# Changes to a minibinder against an NAD(P)-binding domain-containing protein

The target is an NAD(P)-binding domain-containing protein.

Target sequence: MNVLLLGASGRIGQRTAAELLDRGHVVTGVSRSGAVEGVDDEDFVAVAGDATDADDVAKLAAGHDAVISTLGPDEDASPEILTTMMSAVIEGLRRAGVSRLVWTGGAGGLMVGPETMLIETADFPEEWEPVARAAIDAYNVLSDADDLAWSYVAPAALIEPGERTGEYRTADRELVADDDGESYISMADFAIALVDELEDGDAVHTYLGTGY

Starting binder sequence: SEAEELFEDMLAELREDLESRENGYEVLKLRGEALPPRENDDGREDPLFFIELRVRDRDGNEKDFNFLLQFDADADAAEYDEARRRVVEAVRRR

The predicted pose of the binder on its target:
Amino acid sequence: MNVLLLGASGRIGQRTAAELLDRGHVVTGVSRSGAVEGVDDEDFVAVAGDATDADDVAKLAAGHDAVISTLGPDEDASPEILTTMMSAVIEGLRRAGVSRLVWTGGAGGLMVGPETMLIETADFPEEWEPVARAAIDAYNVLSDADDLAWSYVAPAALIEPGERTGEYRTADRELVADDDGESYISMADFAIALVDELEDGDAVHTYLGTGY
Amino acid sequence: SEAEELFEDMLAELREDLESRENGYEVLKLRGEALPPRENDDGREDPLFFIELRVRDRDGNEKDFNFLLQFDADADAAEYDEARRRVVEAVRRR
Repeated sequence: MNVLLLGASGRIGQRTAAELLDRGHVVTGVSRSGAVEGVDDEDFVAVAGDATDADDVAKLAAGHDAVISTLGPDEDASPEILTTMMSAVIEGLRRAGVSRLVWTGGAGGLMVGPETMLIETADFPEEWEPVARAAIDAYNVLSDADDLAWSYVAPAALIEPGERTGEYRTADRELVADDDGESYISMADFAIALVDELEDGDAVHTYLGTGY
Repeated sequence: SEAEELFEDMLAELREDLESRENGYEVLKLRGEALPPRENDDGREDPLFFIELRVRDRDGNEKDFNFLLQFDADADAAEYDEARRRVVEAVRRR
């Protein structure tokens, strides 16, 4: 497929680009500067783009089969930029006539128990709360876009660089934890989960949790 | 409640086990929270707990963990001890 990858310069974005290319996809990687490090492939092109600008998104997405977002707030930006980017991406895809969107979500809105989201636990880190709240707000914007075939794919409670195993579990709106109770996924396997959802489409209109 | 008392005892023993000479971790953060229980197929409520853990290993590397633990409604101290051992093993594996 011809895939537009938003946030391609980030740690998850770079791994997602590598996974897409290894599977034989053609990738246009978008970053603000137009530079994406660590990707050297004939089927990859890096371009500059502004994901807060719906016209820019529309121009970039036109002619692609699908869009994957690994966008996050820059260290200098307010976390609320996530909802601005979500709205611009939705509008841009509508204008471009592209319906398939796989969005890297946040784990904060995943259920850890009846009526309790991860962000609502008493021990949820205060330093993560503004970004996690903004990610939930962005999900709420996305969830109203019935005309797009979107998937909101969230990591486990903890995501870090780690081994590519190719094996992970999923759950509809629930935090994934392994048999020992740990909620974790590596960035490499999370990138696999994003590309698997792009190819398979089993979680359209779903807030999907991932983990081991 | 009895489940919450068992869980608090488990947390105290978890810190001691991780900081023991055998394991050699420094516990930087250990917090546990009782969540609203899950109702099982029999209509009983299974206790549910969340743990946030940060440790430093012998090499000075910091590692973060999050655990979501569910117990049967009638679980006893031995089952909480087993869960503690599984948490320690998960920390050691990663």

All structures, and all judgements of whether a change strengthens, weakens or preserves binding, are computed rather than measured.

## L48Y

L48Y is predicted to cause a large impairment in binding relative to the starting design. Binder L48, on strand 4, only grazes target V112, G113 and P114, and with tyrosine the complex cannot be modelled reliably. The larger ring may not fit beside this target loop. The starting sequence remains the working design.

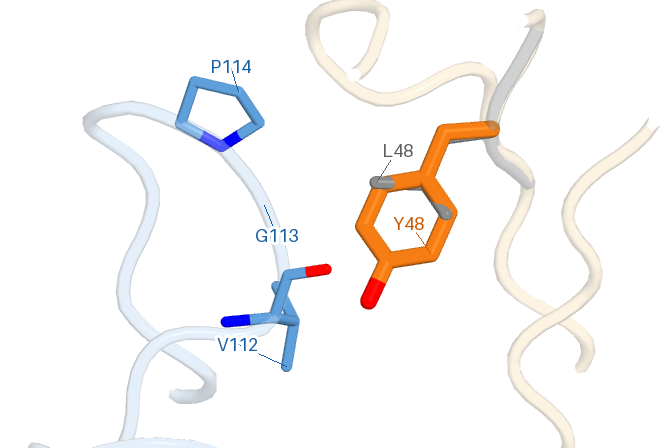
L48Y overlaid on the earlier pose, with the old side chain gray, the new one orange and target V112, G113 and P114 blue. These views use one predicted model apiece and draw its polar contacts as dashes; some don't hold up in repeat predictions, and the text doesn't count them.

## F67Y

After F67Y, the binder is expected to hold the target far more loosely than the working design does. Binder F67, on strand 5, rests against target G181 and E182, whereas the candidate has no dependable placement on the target. Tyrosine adds only a hydroxyl, suggesting that the ring's tip has little room or tolerance for a polar group. F67 stays.

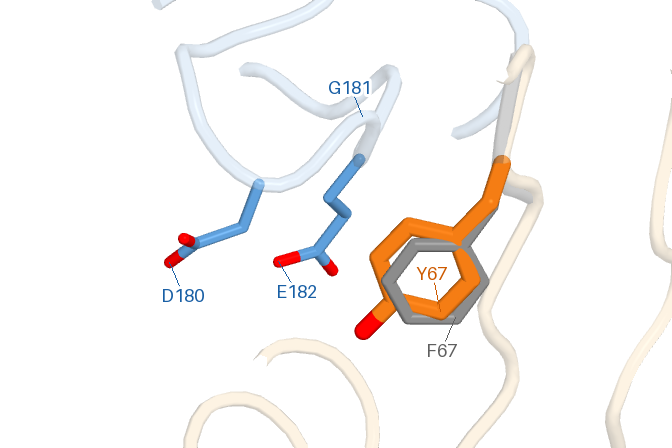
F67Y overlaid on the earlier pose, beside target D180, G181 and E182.

## N66L

The computed verdict on N66L is a large gain. Binder N66, on strand 5, contacts target A157 and forms a backbone-to-backbone hydrogen bond with target S183. Leucine keeps both and also reaches target W128 and L158, a nonpolar patch that probably suits it better than a polar amide.

Elsewhere, binder R86 gains a hydrogen bond to the target D179 backbone, binder R94 gains a salt bridge to target E160, and binder D64 no longer sits close to the like charge of E160. N66L enters the working design.

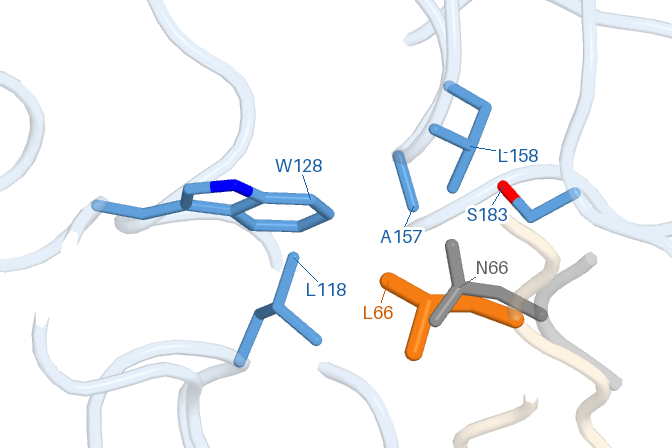
N66L among target L118, W128, A157, L158 and S183.

## K29G

The K29G candidate is modelled as a worse binder than the working design. Binder K29, on strand 1, brushes target P125, while glycine makes no consistent contact. The hydrogen bond from binder R86 to target D179 also disappears. Since the lysine's contact is so light, the cost may come from glycine destabilizing the strand. K29 is retained.

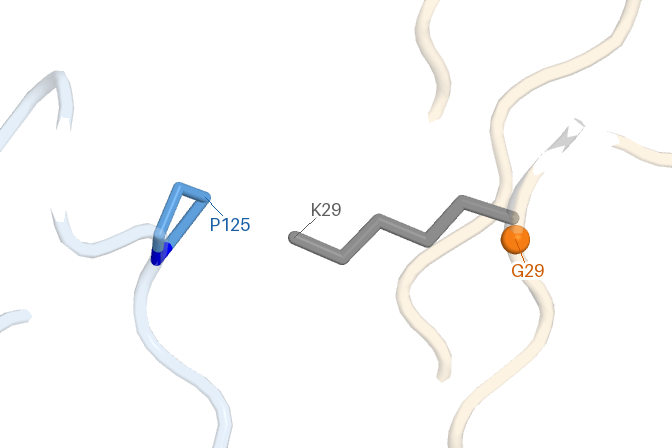
K29G near target P125.

## R31K

Predicted binding after R31K remains comparable. At this strand 1 position, arginine and lysine both lie against target D123. The change conserves a long side chain and a positive charge, which plausibly explains the result. It is not carried forward.

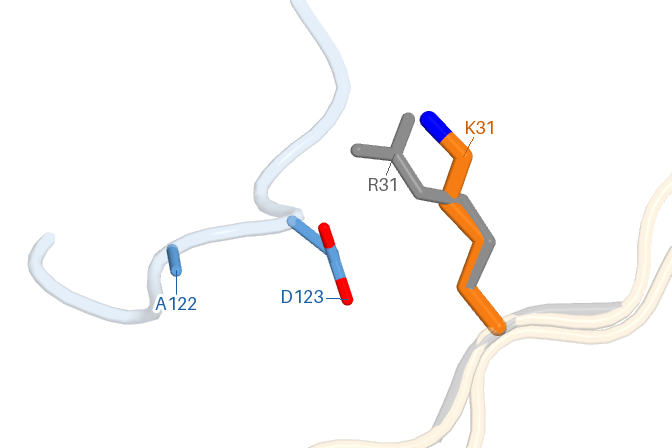
R31K beside target A122 and D123.

## R31M

With R31M, interaction with the target is expected to be essentially unaffected. Uncharged methionine contacts target D123 as arginine does, implying that a positive charge here contributes little despite the acidic neighbour. The working design keeps R31.

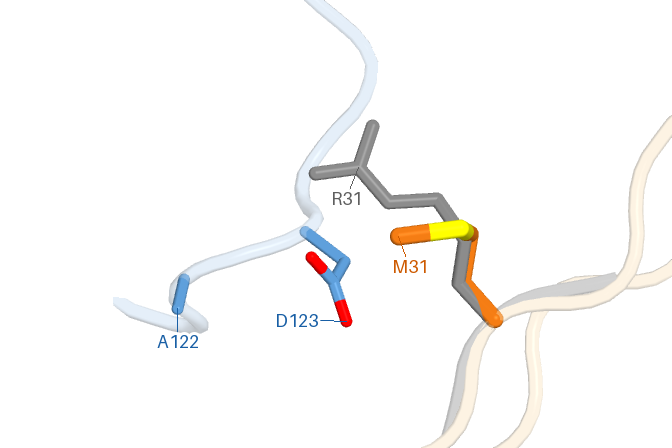
R31M beside target A122 and D123.

## F65L + R86A

F65L + R86A brings a large predicted impairment. Binder F65, on strand 5, sits against target E182, but leucine only skims that residue and target L158. On helix 2, alanine still touches target D180 but loses arginine's salt bridge to it and the hydrogen bond to the target D179 backbone.

A hydrogen bond from binder R38 to the target V112 backbone and added packing of binder R94 against target E182 do not compensate. Either change could be responsible, and neither is kept.

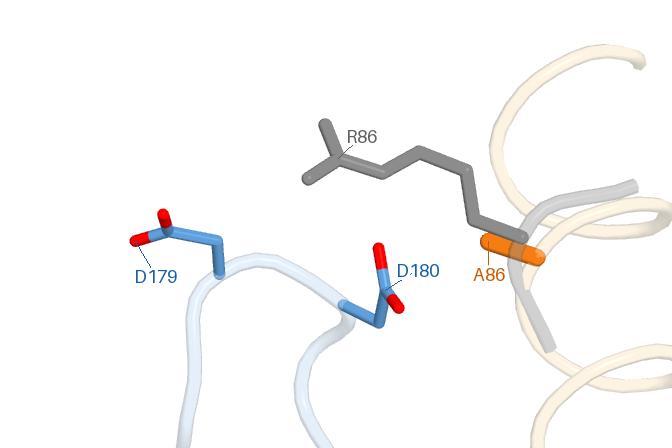
R86A beside target D179 and D180.

## E52W

After E52W, the binder is predicted to hold the target more tightly than the working design does. Both residues contact target P125 from strand 4, but an aromatic face probably complements the proline ring better than a carboxylate does.

Binder F50 now touches target D123, binder D64 touches target W128, and binder R38 hydrogen-bonds to the target V112 backbone, while binder L66 loses contact with target L158. E52W joins N66L in the working design.

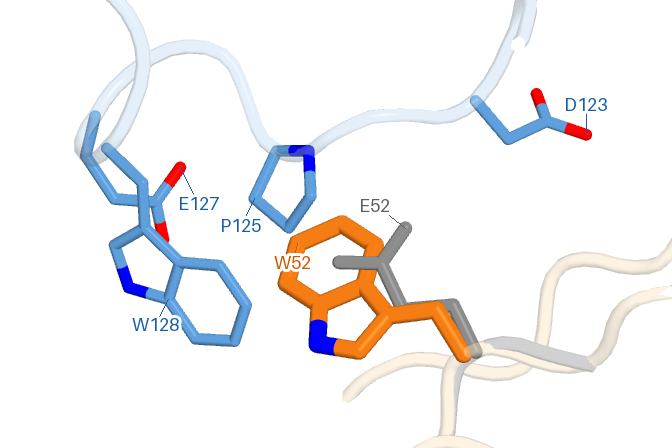
E52W among target D123, P125, E127 and W128.

## F67M

The computed verdict on F67M is a loss. Methionine preserves the contacts with target G181 and E182, and binder L66 even regains target L158, so the contacts do not explain the result. A flat, rigid ring may fit here better than a flexible chain. F67 is retained.

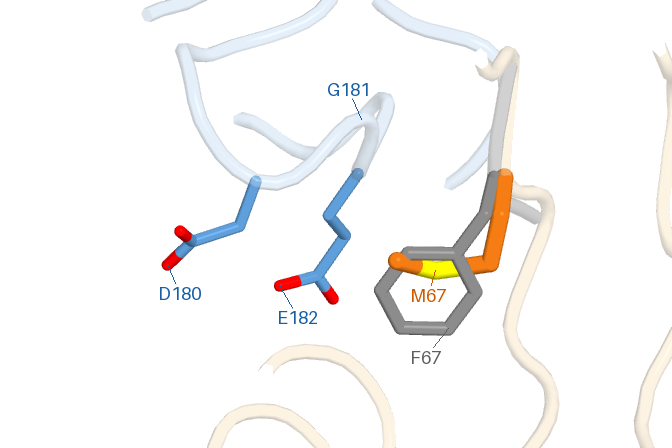
F67M beside target D180, G181 and E182.

## R94H

The R94H candidate is modelled as binding about as well as the working design. R94, the binder's last residue, forms salt bridges with target E160 and E182 and leans on target Y184. Histidine keeps the Y184 contact and replaces the bridges with a hydrogen bond to E182, which binder F65 no longer touches. These terminal salt bridges therefore seem replaceable, although R94 stays.

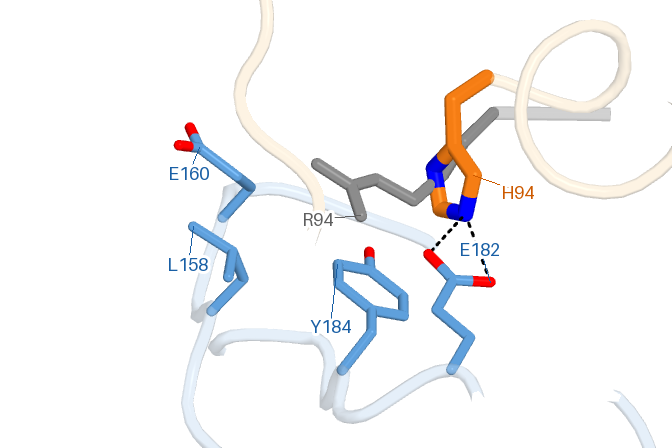
R94H among target L158, E160, E182 and Y184.

## D64M + F67R

Predicted binding after D64M + F67R deteriorates sharply. On strand 5, binder position 64 keeps target W128 and trades target L158 for P125, while R67 still meets target G181 and E182.

Elsewhere, binder R31 gains a salt bridge to target D123, binder F50 reaches target V112, and binder W52 hydrogen-bonds to target T121. Binder E33 loses both its hydrogen bond and its like-charge proximity to target D123, and binder R38 loses its bond to target V112. The other results at position 67 point to the loss of phenylalanine, but the two changes cannot be separated. Both are dropped.

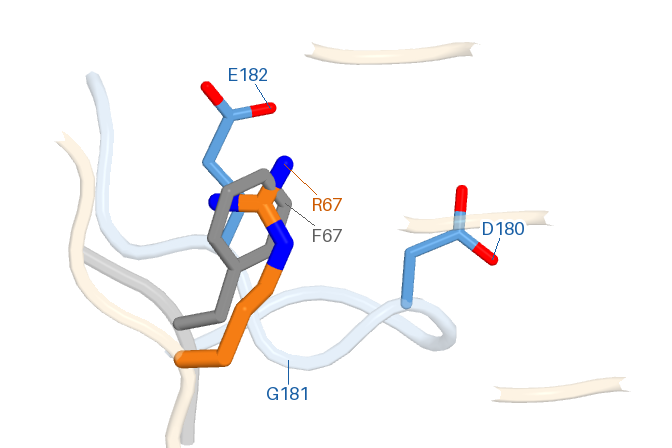
F67R beside target D180, G181 and E182.

## F50L + W52F

With F50L + W52F, interaction with the target is expected to be more favourable. On strand 4, binder F50 contacts the acidic target D123, whereas leucine meets target L118 and T121. F52 keeps tryptophan's contact with target P125 and adds target W128. The smaller pair may settle better onto this largely nonpolar surface, though neither change can be credited alone. Both enter the working design.

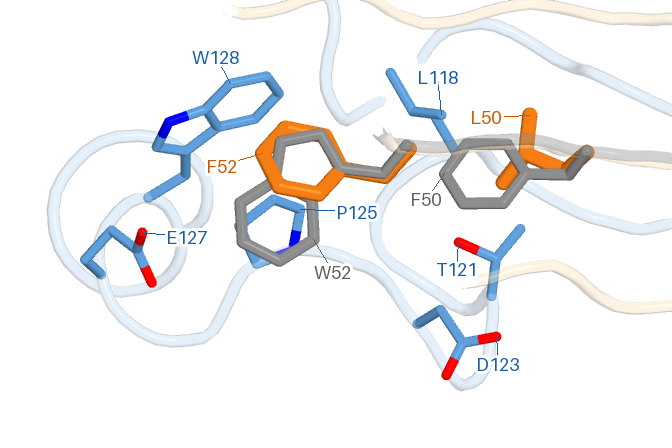
F50L + W52F among target L118, T121, D123, P125, E127 and W128.

## F52L

F52L is predicted to make little difference. Leucine retains the contacts with target P125 and W128 and adds target D123. At least alongside binder L50, this suggests that position 52 needs hydrophobic bulk more than an aromatic ring. F52 stays.

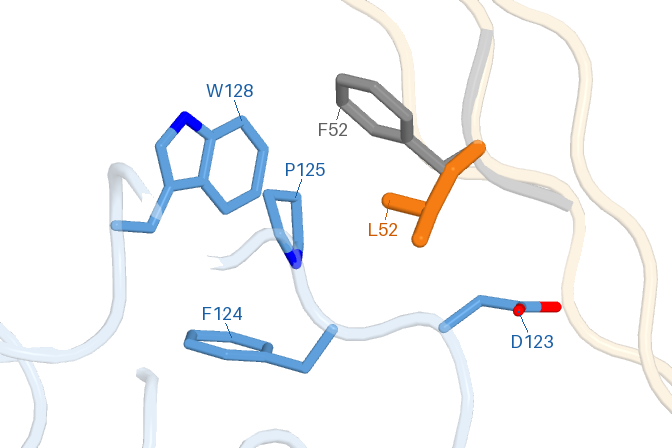
F52L among target D123, F124, P125 and W128.

## L50I

After L50I, the binder is expected to hold the target about as tightly as the working design does. Isoleucine keeps target T121 but loses target L118, while binder F52 picks up target L118, T121 and D123. The neighbouring ring apparently covers what isoleucine leaves open. L50 is retained.

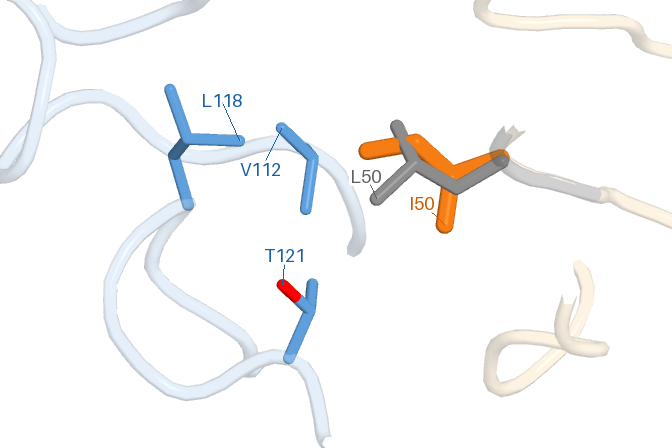
L50I beside target V112, L118 and T121.

## R38V

The computed verdict on R38V is no appreciable change. In the working design, binder R38 on strand 2 makes only glancing contact with target V112, and valine similarly grazes target P114. The position appears peripheral, and the change is not adopted.

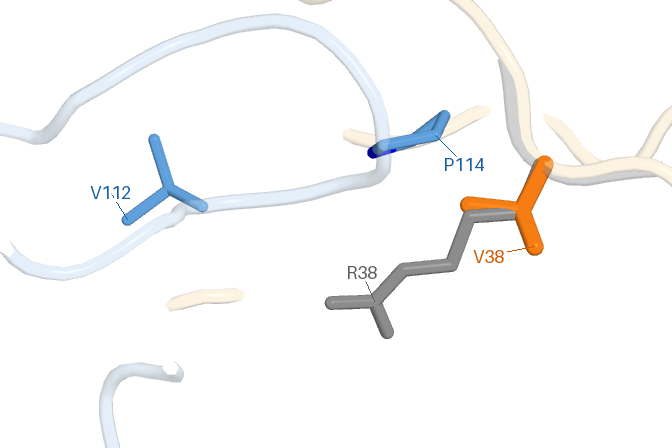
R38V near target V112 and P114.

## R31D

The R31D candidate is modelled as roughly equal to the working design in binding. Aspartate maintains the contact with target D123 while bringing a like charge close to it. Solvent may screen the repulsion, consistent with the tolerance for lysine and methionine here. R31 stays.

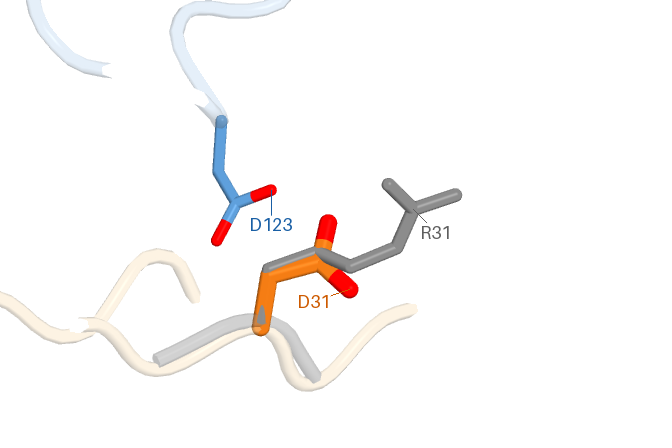
R31D beside target D123.

## Final design: F50L + E52F + N66L

The best design overall carries F50L + E52F + N66L, with position 52 reached by way of tryptophan. It is predicted to bind far better than the starting design, and its interface is modelled with confidence.

Final binder sequence: SEAEELFEDMLAELREDLESRENGYEVLKLRGEALPPRENDDGREDPLFLIFLRVRDRDGNEKDFLFLLQFDADADAAEYDEARRRVVEAVRRR

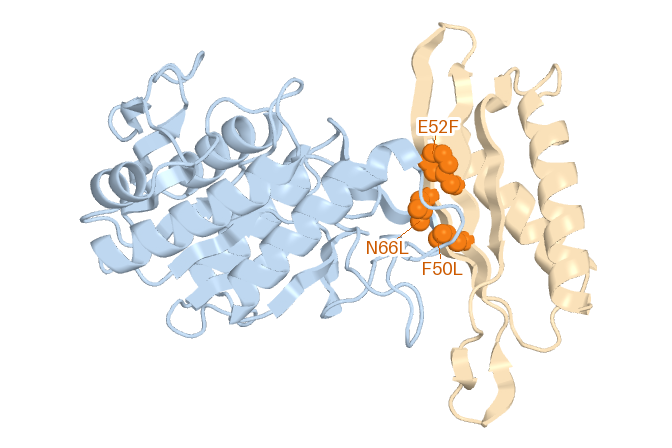
The whole final complex, with the target pale blue, the binder pale orange and the side chains that differ from the start as orange spheres.

The predictions favour a binder whose strand 5 pairs with the target backbone, binder positions 66 and 68 hydrogen-bonding to target S183 and G181. Next to this pairing, they favour hydrophobic side chains over target L118, P125, W128 and A157: leucine at binder position 66, leucine or isoleucine at 50, and phenylalanine or leucine at 52. Asparagine at 66 and glutamate at 52 serve this surface less well.

Binder position 67 is best left as phenylalanine, since every candidate that replaces it is predicted to bind worse. Binder F65 and R86, the latter bridging to target D180, are also worth preserving, although they are tested only together. Tyrosine at binder position 48 and glycine at 29 are best avoided, while positions 31, 38 and 94 tolerate the changes tried, including loss of their positive charge.